Q: What chemical problem does this site pose for a binder?

A: The target, a tetratricopeptide repeat protein from an Acidobacteriota bacterium, presents a mostly helical surface where aromatic and aliphatic side chains lie among charged ones. A binder has to cover the greasy parts without stranding the charges away from water. Every structure and binding outcome here is computed, not measured.

Q: The target sequence is: MSSRIETLRSFLEASPDDCFVRYGLAQEHVKAGADEAAIEEFQRILAIDPTYQAAYYHAGRAHQRLGQNSAAGDVFERGIEMSVTNGDPHARSELEAALAELPSSN
The starting nanobody is: QVQLVESGGGLVQSGDSLRLSCTASGRTLRNSITGWYRQAPGKRRELVADIFQDDRTGYADSVKGRFTISRDNTKDTVYLQMNSLKPEDTAVYYCNALIKSTLLEYWGKGTQVTVSS

The predicted pose of the binder on its target:
Amino acid sequence: MSSRIETLRSFLEASPDDCFVRYGLAQEHVKAGADEAAIEEFQRILAIDPTYQAAYYHAGRAHQRLGQNSAAGDVFERGIEMSVTNGDPHARSELEAALAELPSSN
Amino acid sequence: QVQLVESGGGLVQSGDSLRLSCTASGRTLRNSITGWYRQAPGKRRELVADIFQDDRTGYADSVKGRFTISRDNTKDTVYLQMNSLKPEDTAVYYCNALIKSTLLEYWGKGTQVTVSS
């Protein structure tokens, strides 16, 4: 039997633009501590569907774990804009809280 | 808020069968990626079986040929059929799902399976 990651990759060979499958692959990378690989997948999702709110949140958290606070902030802010567009106040609140957790640098 | 609910655990003898069920409150498991994990005392939680949105399945080597994961979309339920149970299968079994409608990963609270010799 293939690993979960190998199976998800095989789905993407057949359907490269399936954002849900790619999101699942990105989340497996997060669980494995492979934050750079996860970010690459989240960025691909957002290139395909820029309204994919969960990708902004999790990409920002991955940037944060890598110490990339400026990139995390940028992605959280874009997610906030998208959550307003989508009319999703719960997603907005979660993204605003995550943005507020970042270190204040002037 | 989505909660995954497991059922079907219990105490059985070696060689017996059990069928675990997992449902999601207020959401469907159609188009989800769902898995069964188990954790024995003092051990790390391990993936036992998973089922993908197109019903492709995967199994840990330790359960291949004995366990079968399946989905019944009319009941929005994912099952784990466990045959030829061994004392080594004793663990708390957890349902895990990445649900497409919410884009979030969920864990159930677990159901105990105990296999006596």
How do they meet?

A: Numbering runs sequentially along each chain, not by an antibody scheme. In the model, the binder's CDR2 lies against the target's R4, T7, L8 and F11, with binder D50 forming a salt bridge to R4. CDR1 touches target F20, and CDR3 reaches target F20, Y23 and K31.

Q: Does L to M at position 98, in CDR3, weaken the interaction?

A: No, the predicted interaction is essentially unaffected. Leucine rests on the target's F20 and Y23. The longer methionine keeps both and reaches G24 and Q27, while binder L103 picks up F20. The extra reach brings no clear benefit, so the starting sequence remains the best design so far.

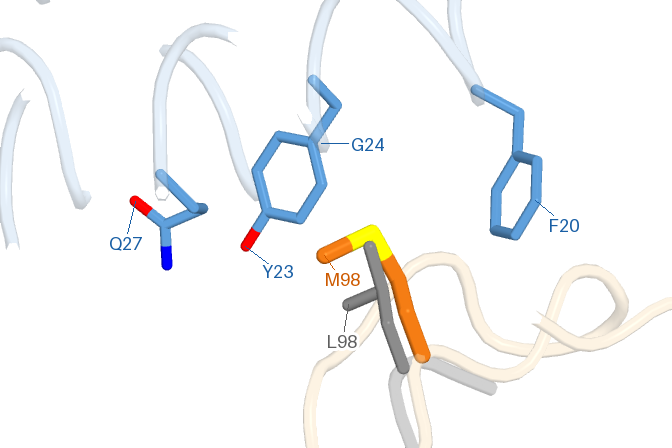
L to M at position 98 beside target F20, Y23, G24 and Q27, with the old side chain gray, the new one orange and target residues blue. Dashes in these pictures mark polar contacts in a single prediction; the text counts only contacts that most of the models share.

Q: Would the mutant with R to K at position 56, in CDR2, bind less well?

A: No, it is predicted to bind about as well. Arginine lies on target F11 and hydrogen-bonds to S10. Lysine keeps only the F11 contact, and some binder contacts shift elsewhere. The bond to S10 appears dispensable, but with nothing gained, R56 stays.

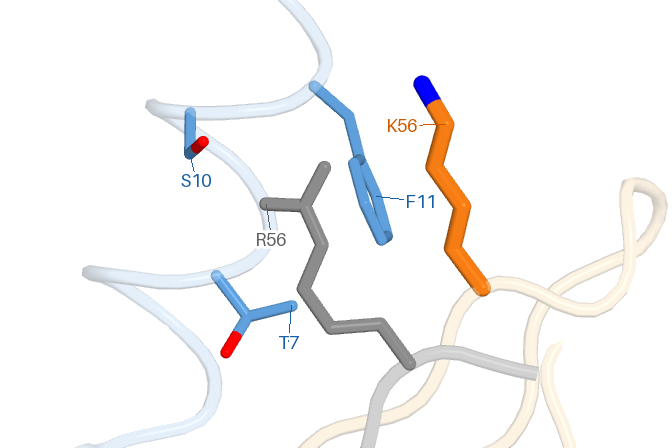
R to K at position 56, with target T7, S10 and F11.

Q: Can I order Y to T at position 59 without worrying about losing binding?

A: Yes, modelled binding holds steady. Neither side chain at this CDR2 position makes a lasting contact with the target, which probably explains the tolerance. Elsewhere, binder E105 comes close to the like-charged target E28, with no evident net cost. Y59 is retained.

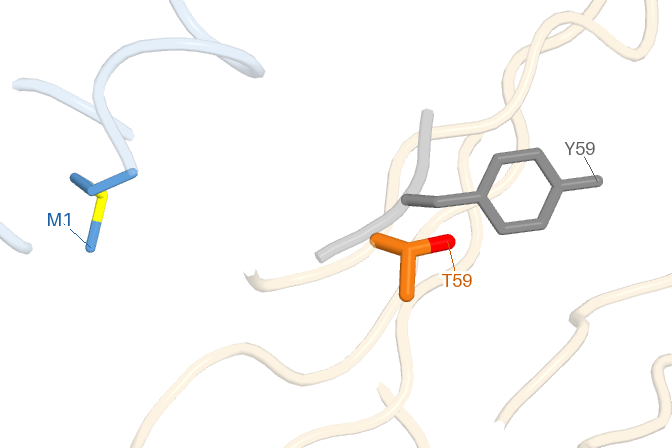
Y to T at position 59, with target M1.

Q: What does K to T at position 100 do to the strength of the complex?

A: It weakens the predicted complex greatly. This CDR3 lysine packs against target F20, and with threonine the binder has no reliable placement. A short, branched side chain may be unable to reproduce the way lysine lies along an aromatic ring. K100 stays.

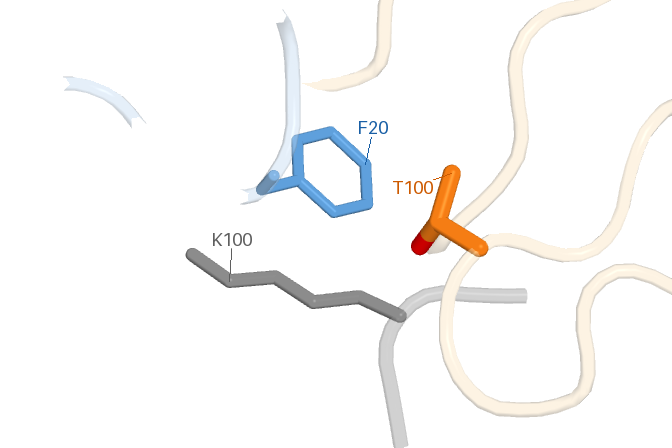
K to T at position 100, with target F20.

Q: Does T to S at position 57 weaken the interaction?

A: No, the computed interaction hardly changes. The replacement removes a methyl group from a CDR2 residue that has no consistent hold on the target before or after. It is not carried forward.

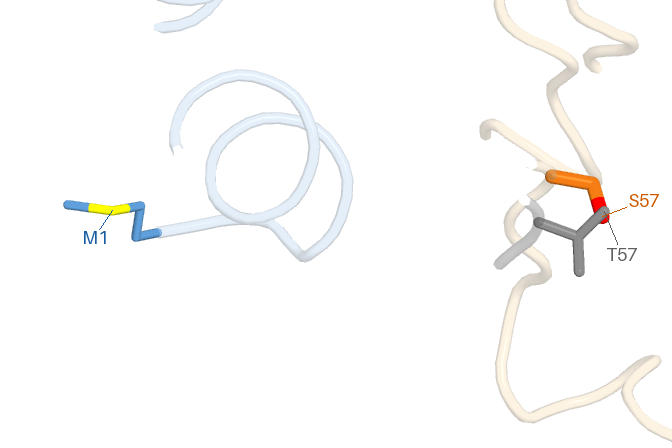
T to S at position 57, with target M1.

Q: Would K to L at position 100 bind less well than the best design so far?

A: Yes, far less well, according to the prediction. Leucine might seem a natural partner for target F20, yet the model no longer settles on a binding arrangement. Taken with threonine, this suggests that the position needs lysine's length, flexibility or positive charge, though these mutants cannot say which. Lysine is kept.

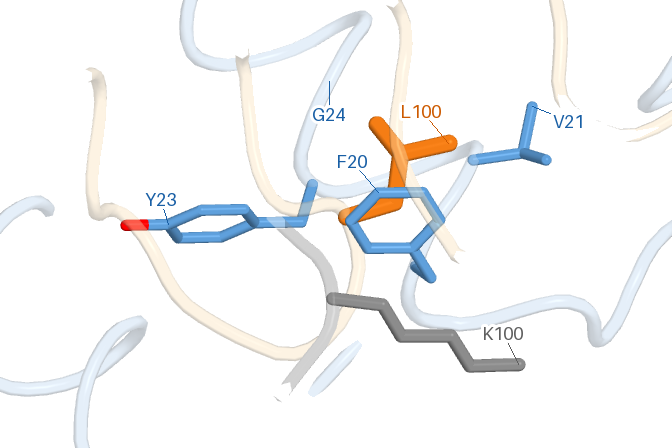
K to L at position 100, laid onto the earlier design's pose, with target F20, V21, Y23 and G24.

Q: Can I order Y to W at position 59 without losing binding?

A: Yes, binding is expected to stay level. Tryptophan, like tyrosine, finds no stable contact with the target. Both a smaller and a larger side chain are tolerated, so this one probably contributes little to the interface. Tyrosine remains.

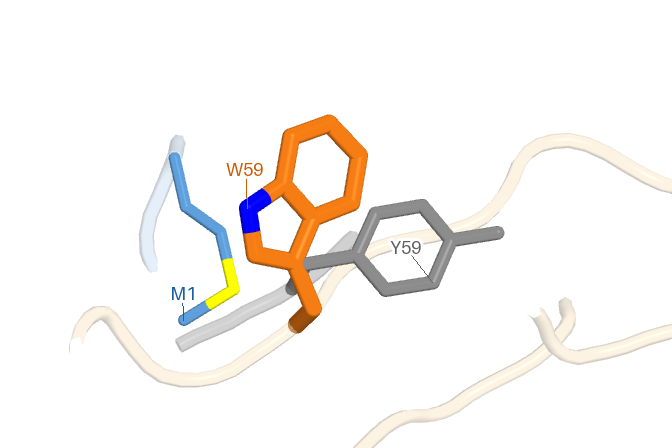
Y to W at position 59, with target M1.

Q: What does I to T at position 33, in CDR1, do to the complex?

A: It weakens it in the prediction. Isoleucine packs on target F20, whereas the threonine mutant cannot be placed with confidence. Threonine is also branched, but it is smaller and carries a hydroxyl, which plausibly suits this oily spot poorly. I33 stays.

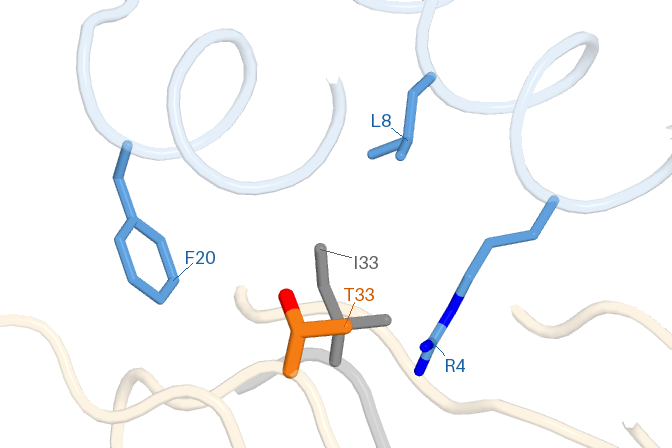
I to T at position 33, with target R4, L8 and F20.

Q: Does S to R at position 32 weaken the interaction?

A: Yes, the predicted interaction is weaker. This CDR1 serine only grazes target F20, and with arginine no dependable pose emerges. A long, charged side chain could crowd the edge of the interface, but the contacts do not establish a cause. Serine is kept.

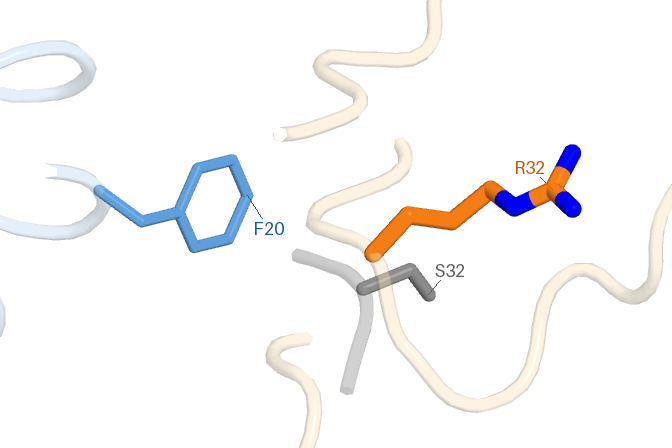
S to R at position 32, with target F20.

Q: Would the mutant with L to P at position 98 bind less well?

A: Yes, it is predicted to bind much less well. Leucine covers target F20 and Y23, and with proline the binding mode becomes uncertain. Proline lacks the reach of leucine or methionine, restricts the backbone and removes its NH, so it may disturb both the packing and the shape of CDR3. L98 stays.

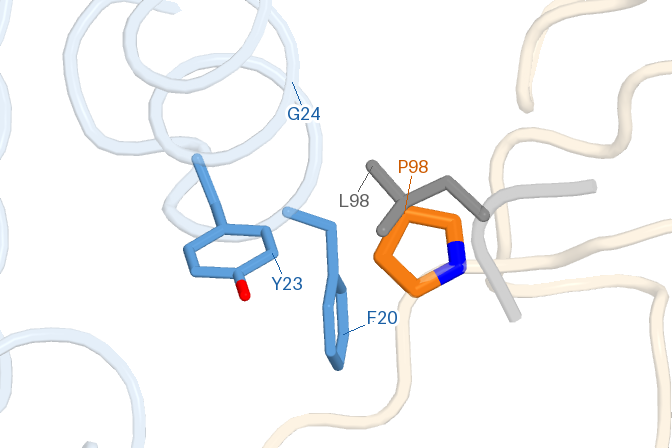
L to P at position 98, with target F20, Y23 and G24.

Q: Can I order F to L at position 52 without worrying about losing binding?

A: Yes, predicted binding improves greatly. In CDR2, phenylalanine packs on target R4, T7, L8 and F11, and leucine keeps all but R4. Binder I33 now meets R4, framework L47 meets target S3, and Q53 hydrogen-bonds to target D18. Hydrogen bonds from binder Y37 to R4 and from R56 to S10 are lost. The smaller side chain seems to let the whole face seat better against the helix. This becomes the best design so far.

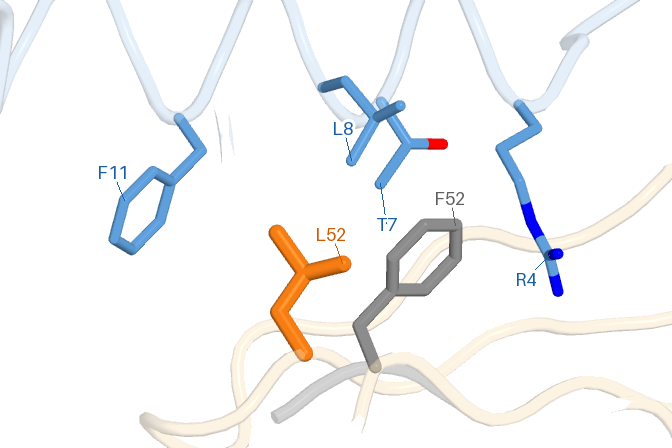
F to L at position 52, with target R4, T7, L8 and F11.

Q: What does G to A at position 58 do to the strength of that complex?

A: It strengthens the modelled complex. Glycine at this CDR2 position scarcely reaches target T7, while alanine packs on T7 and F11. Its methyl group probably fills a small gap, and it may also steady the backbone. A58 is carried forward with L52.

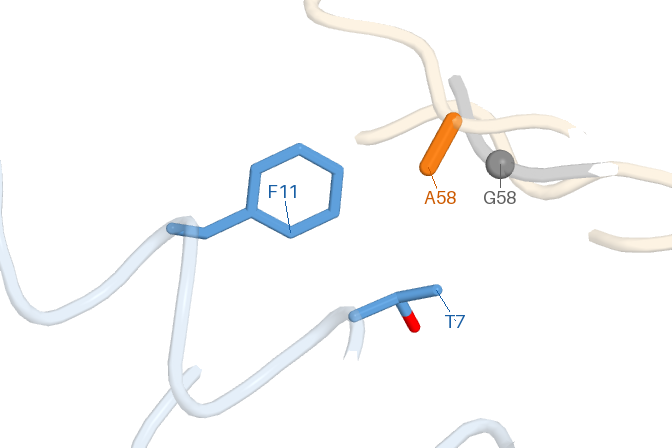
G to A at position 58, with target T7 and F11.

Q: Does N to D at position 96, at the base of CDR3, weaken the interaction?

A: Yes, the predicted interaction is much weaker. Asparagine hydrogen-bonds to target R4, and aspartate forms salt bridges with R4 and K31. However, binder I33 loses target L8, and binder L103 leaves F20 and Y23 for the target's Y57, H58 and A91. The new charge may pull the binder out of register, sacrificing hydrophobic packing, and it is also costly to strip of water. N96 stays.

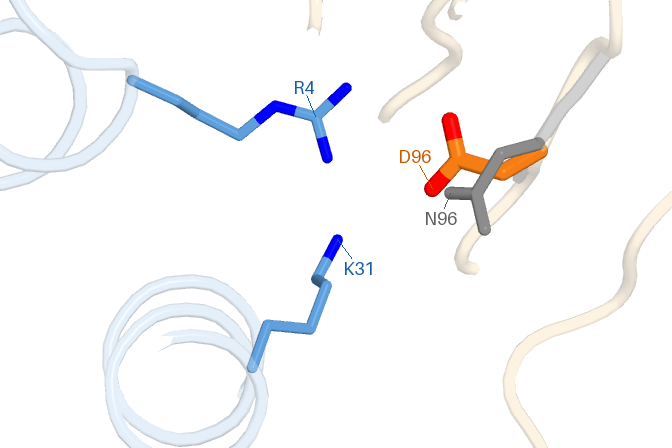
N to D at position 96, with the old binder laid onto the new pose, beside target R4 and K31.

Q: Would G to Y at position 35 bind less well than the best design so far?

A: Yes, far less well in the model. Glycine, at the end of CDR1, only brushes target R4. Tyrosine packs against it, but binder D50 loses its salt bridge to R4 and I33 loses target L8. The ring likely takes up room that the arginine needs, so glycine is retained.

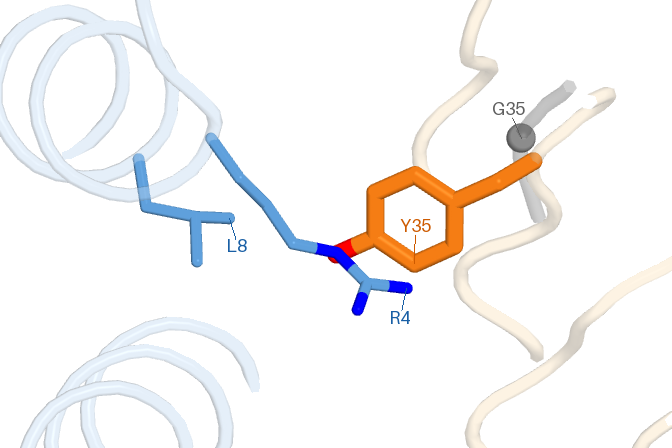
G to Y at position 35, with target R4 and L8.

Q: With L52 and A58 in place, can I order I to T at position 33 without losing binding?

A: No, binding is expected to drop. Isoleucine here packs on target L8 and F20, while threonine makes only glancing contact with R4 and F20. This agrees with the earlier threonine mutant and points to a need for a nonpolar side chain. I33 stays.

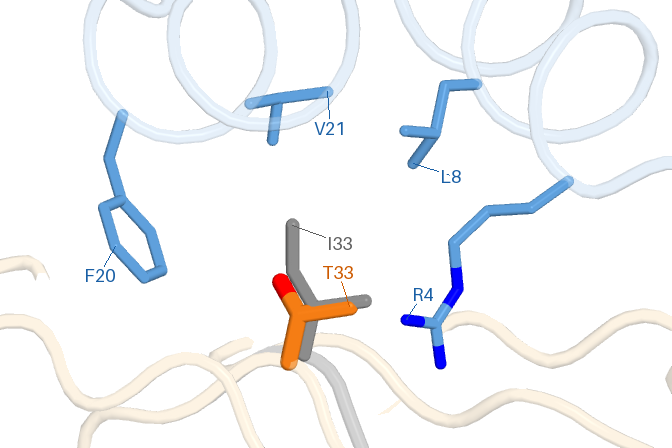
I to T at position 33, with target R4, L8, F20 and V21.

Q: What does R to Y at position 56 do to the complex?

A: It strengthens it, as predicted by the model. By this stage, arginine packs on target F11 and hydrogen-bonds to its backbone and to S15. Tyrosine gives up those bonds and lies across T7, S10 and F11. Binder Q53 also gains F11, A58 meets target M1, and Y59 makes a backbone-to-backbone hydrogen bond with M1. Since lysine changed little earlier, a broad ring seems more useful here than a positive charge. Y56 joins the best design so far.

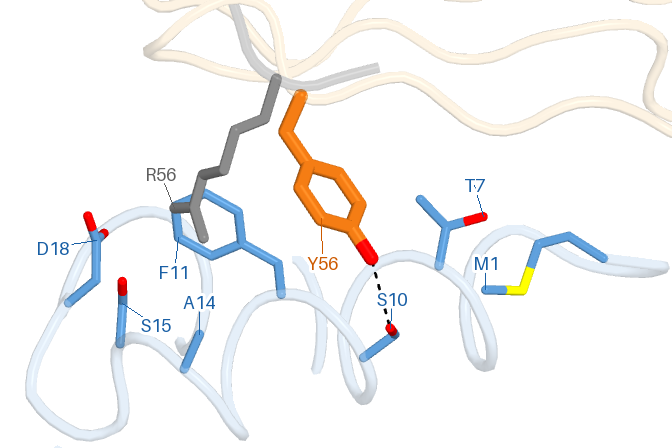
R to Y at position 56, with target T7, S10, F11 and S15 among the residues drawn.

Q: Does I to V at position 33 weaken the interaction?

A: No, predicted binding is about the same. Valine keeps isoleucine's packing on target R4, L8 and F20, although the backbone bond between binder Y59 and target M1 disappears. Valine is close to threonine in size, which suggests that threonine's trouble is its polarity. Isoleucine is kept.

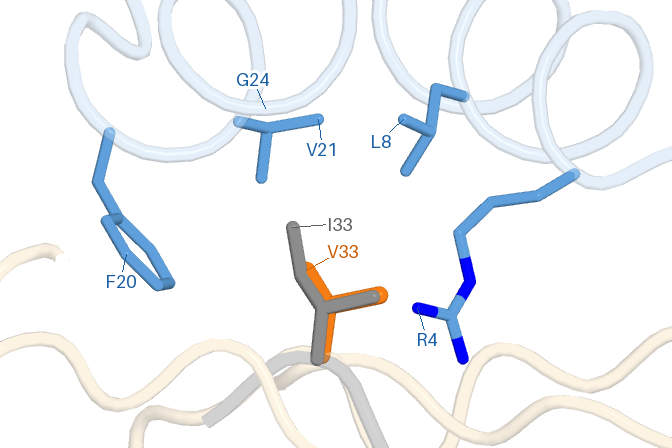
I to V at position 33, with target R4, L8 and F20 among the residues drawn.

Q: Which design is best overall?

A: The one combining F to L at position 52, G to A at position 58 and R to Y at position 56, all in CDR2. It is predicted to bind far better than the start, with a confidently modelled interface.
Its sequence is: QVQLVESGGGLVQSGDSLRLSCTASGRTLRNSITGWYRQAPGKRRELVADILQDDYTAYADSVKGRFTISRDNTKDTVYLQMNSLKPEDTAVYYCNALIKSTLLEYWGKGTQVTVSS

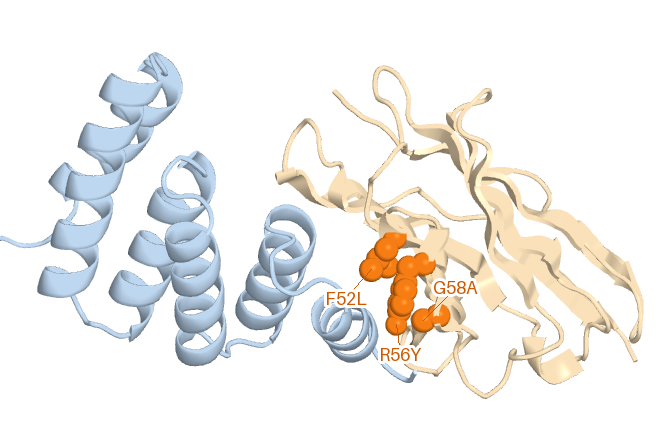
The whole final complex, with the target pale blue, the binder pale orange and the side chains that differ from the start as orange spheres.

Q: So what does this target want from a binder?

A: The predictions favor close, uncharged packing on the helix carrying the target's T7, L8 and F11: leucine rather than phenylalanine at binder position 52, tyrosine at 56 and alanine at 58. Around target F20 and Y23, they favor isoleucine or valine at binder 33, leucine or methionine at 98 and lysine at 100, with L103 lying alongside. Target R4 appears to need room, left by binder G35, and polar partners, supplied by the acidic D50 and E105 and the neutral N96. The binder's side chains at 57 and 59 seem to matter little.

The predictions argue against arginine at binder position 32, a polar threonine at 33, a bulky ring at 35, aspartate at 96, proline at 98, and threonine or leucine at 100. They also warn against adding a contact or salt bridge at the expense of the packing around it.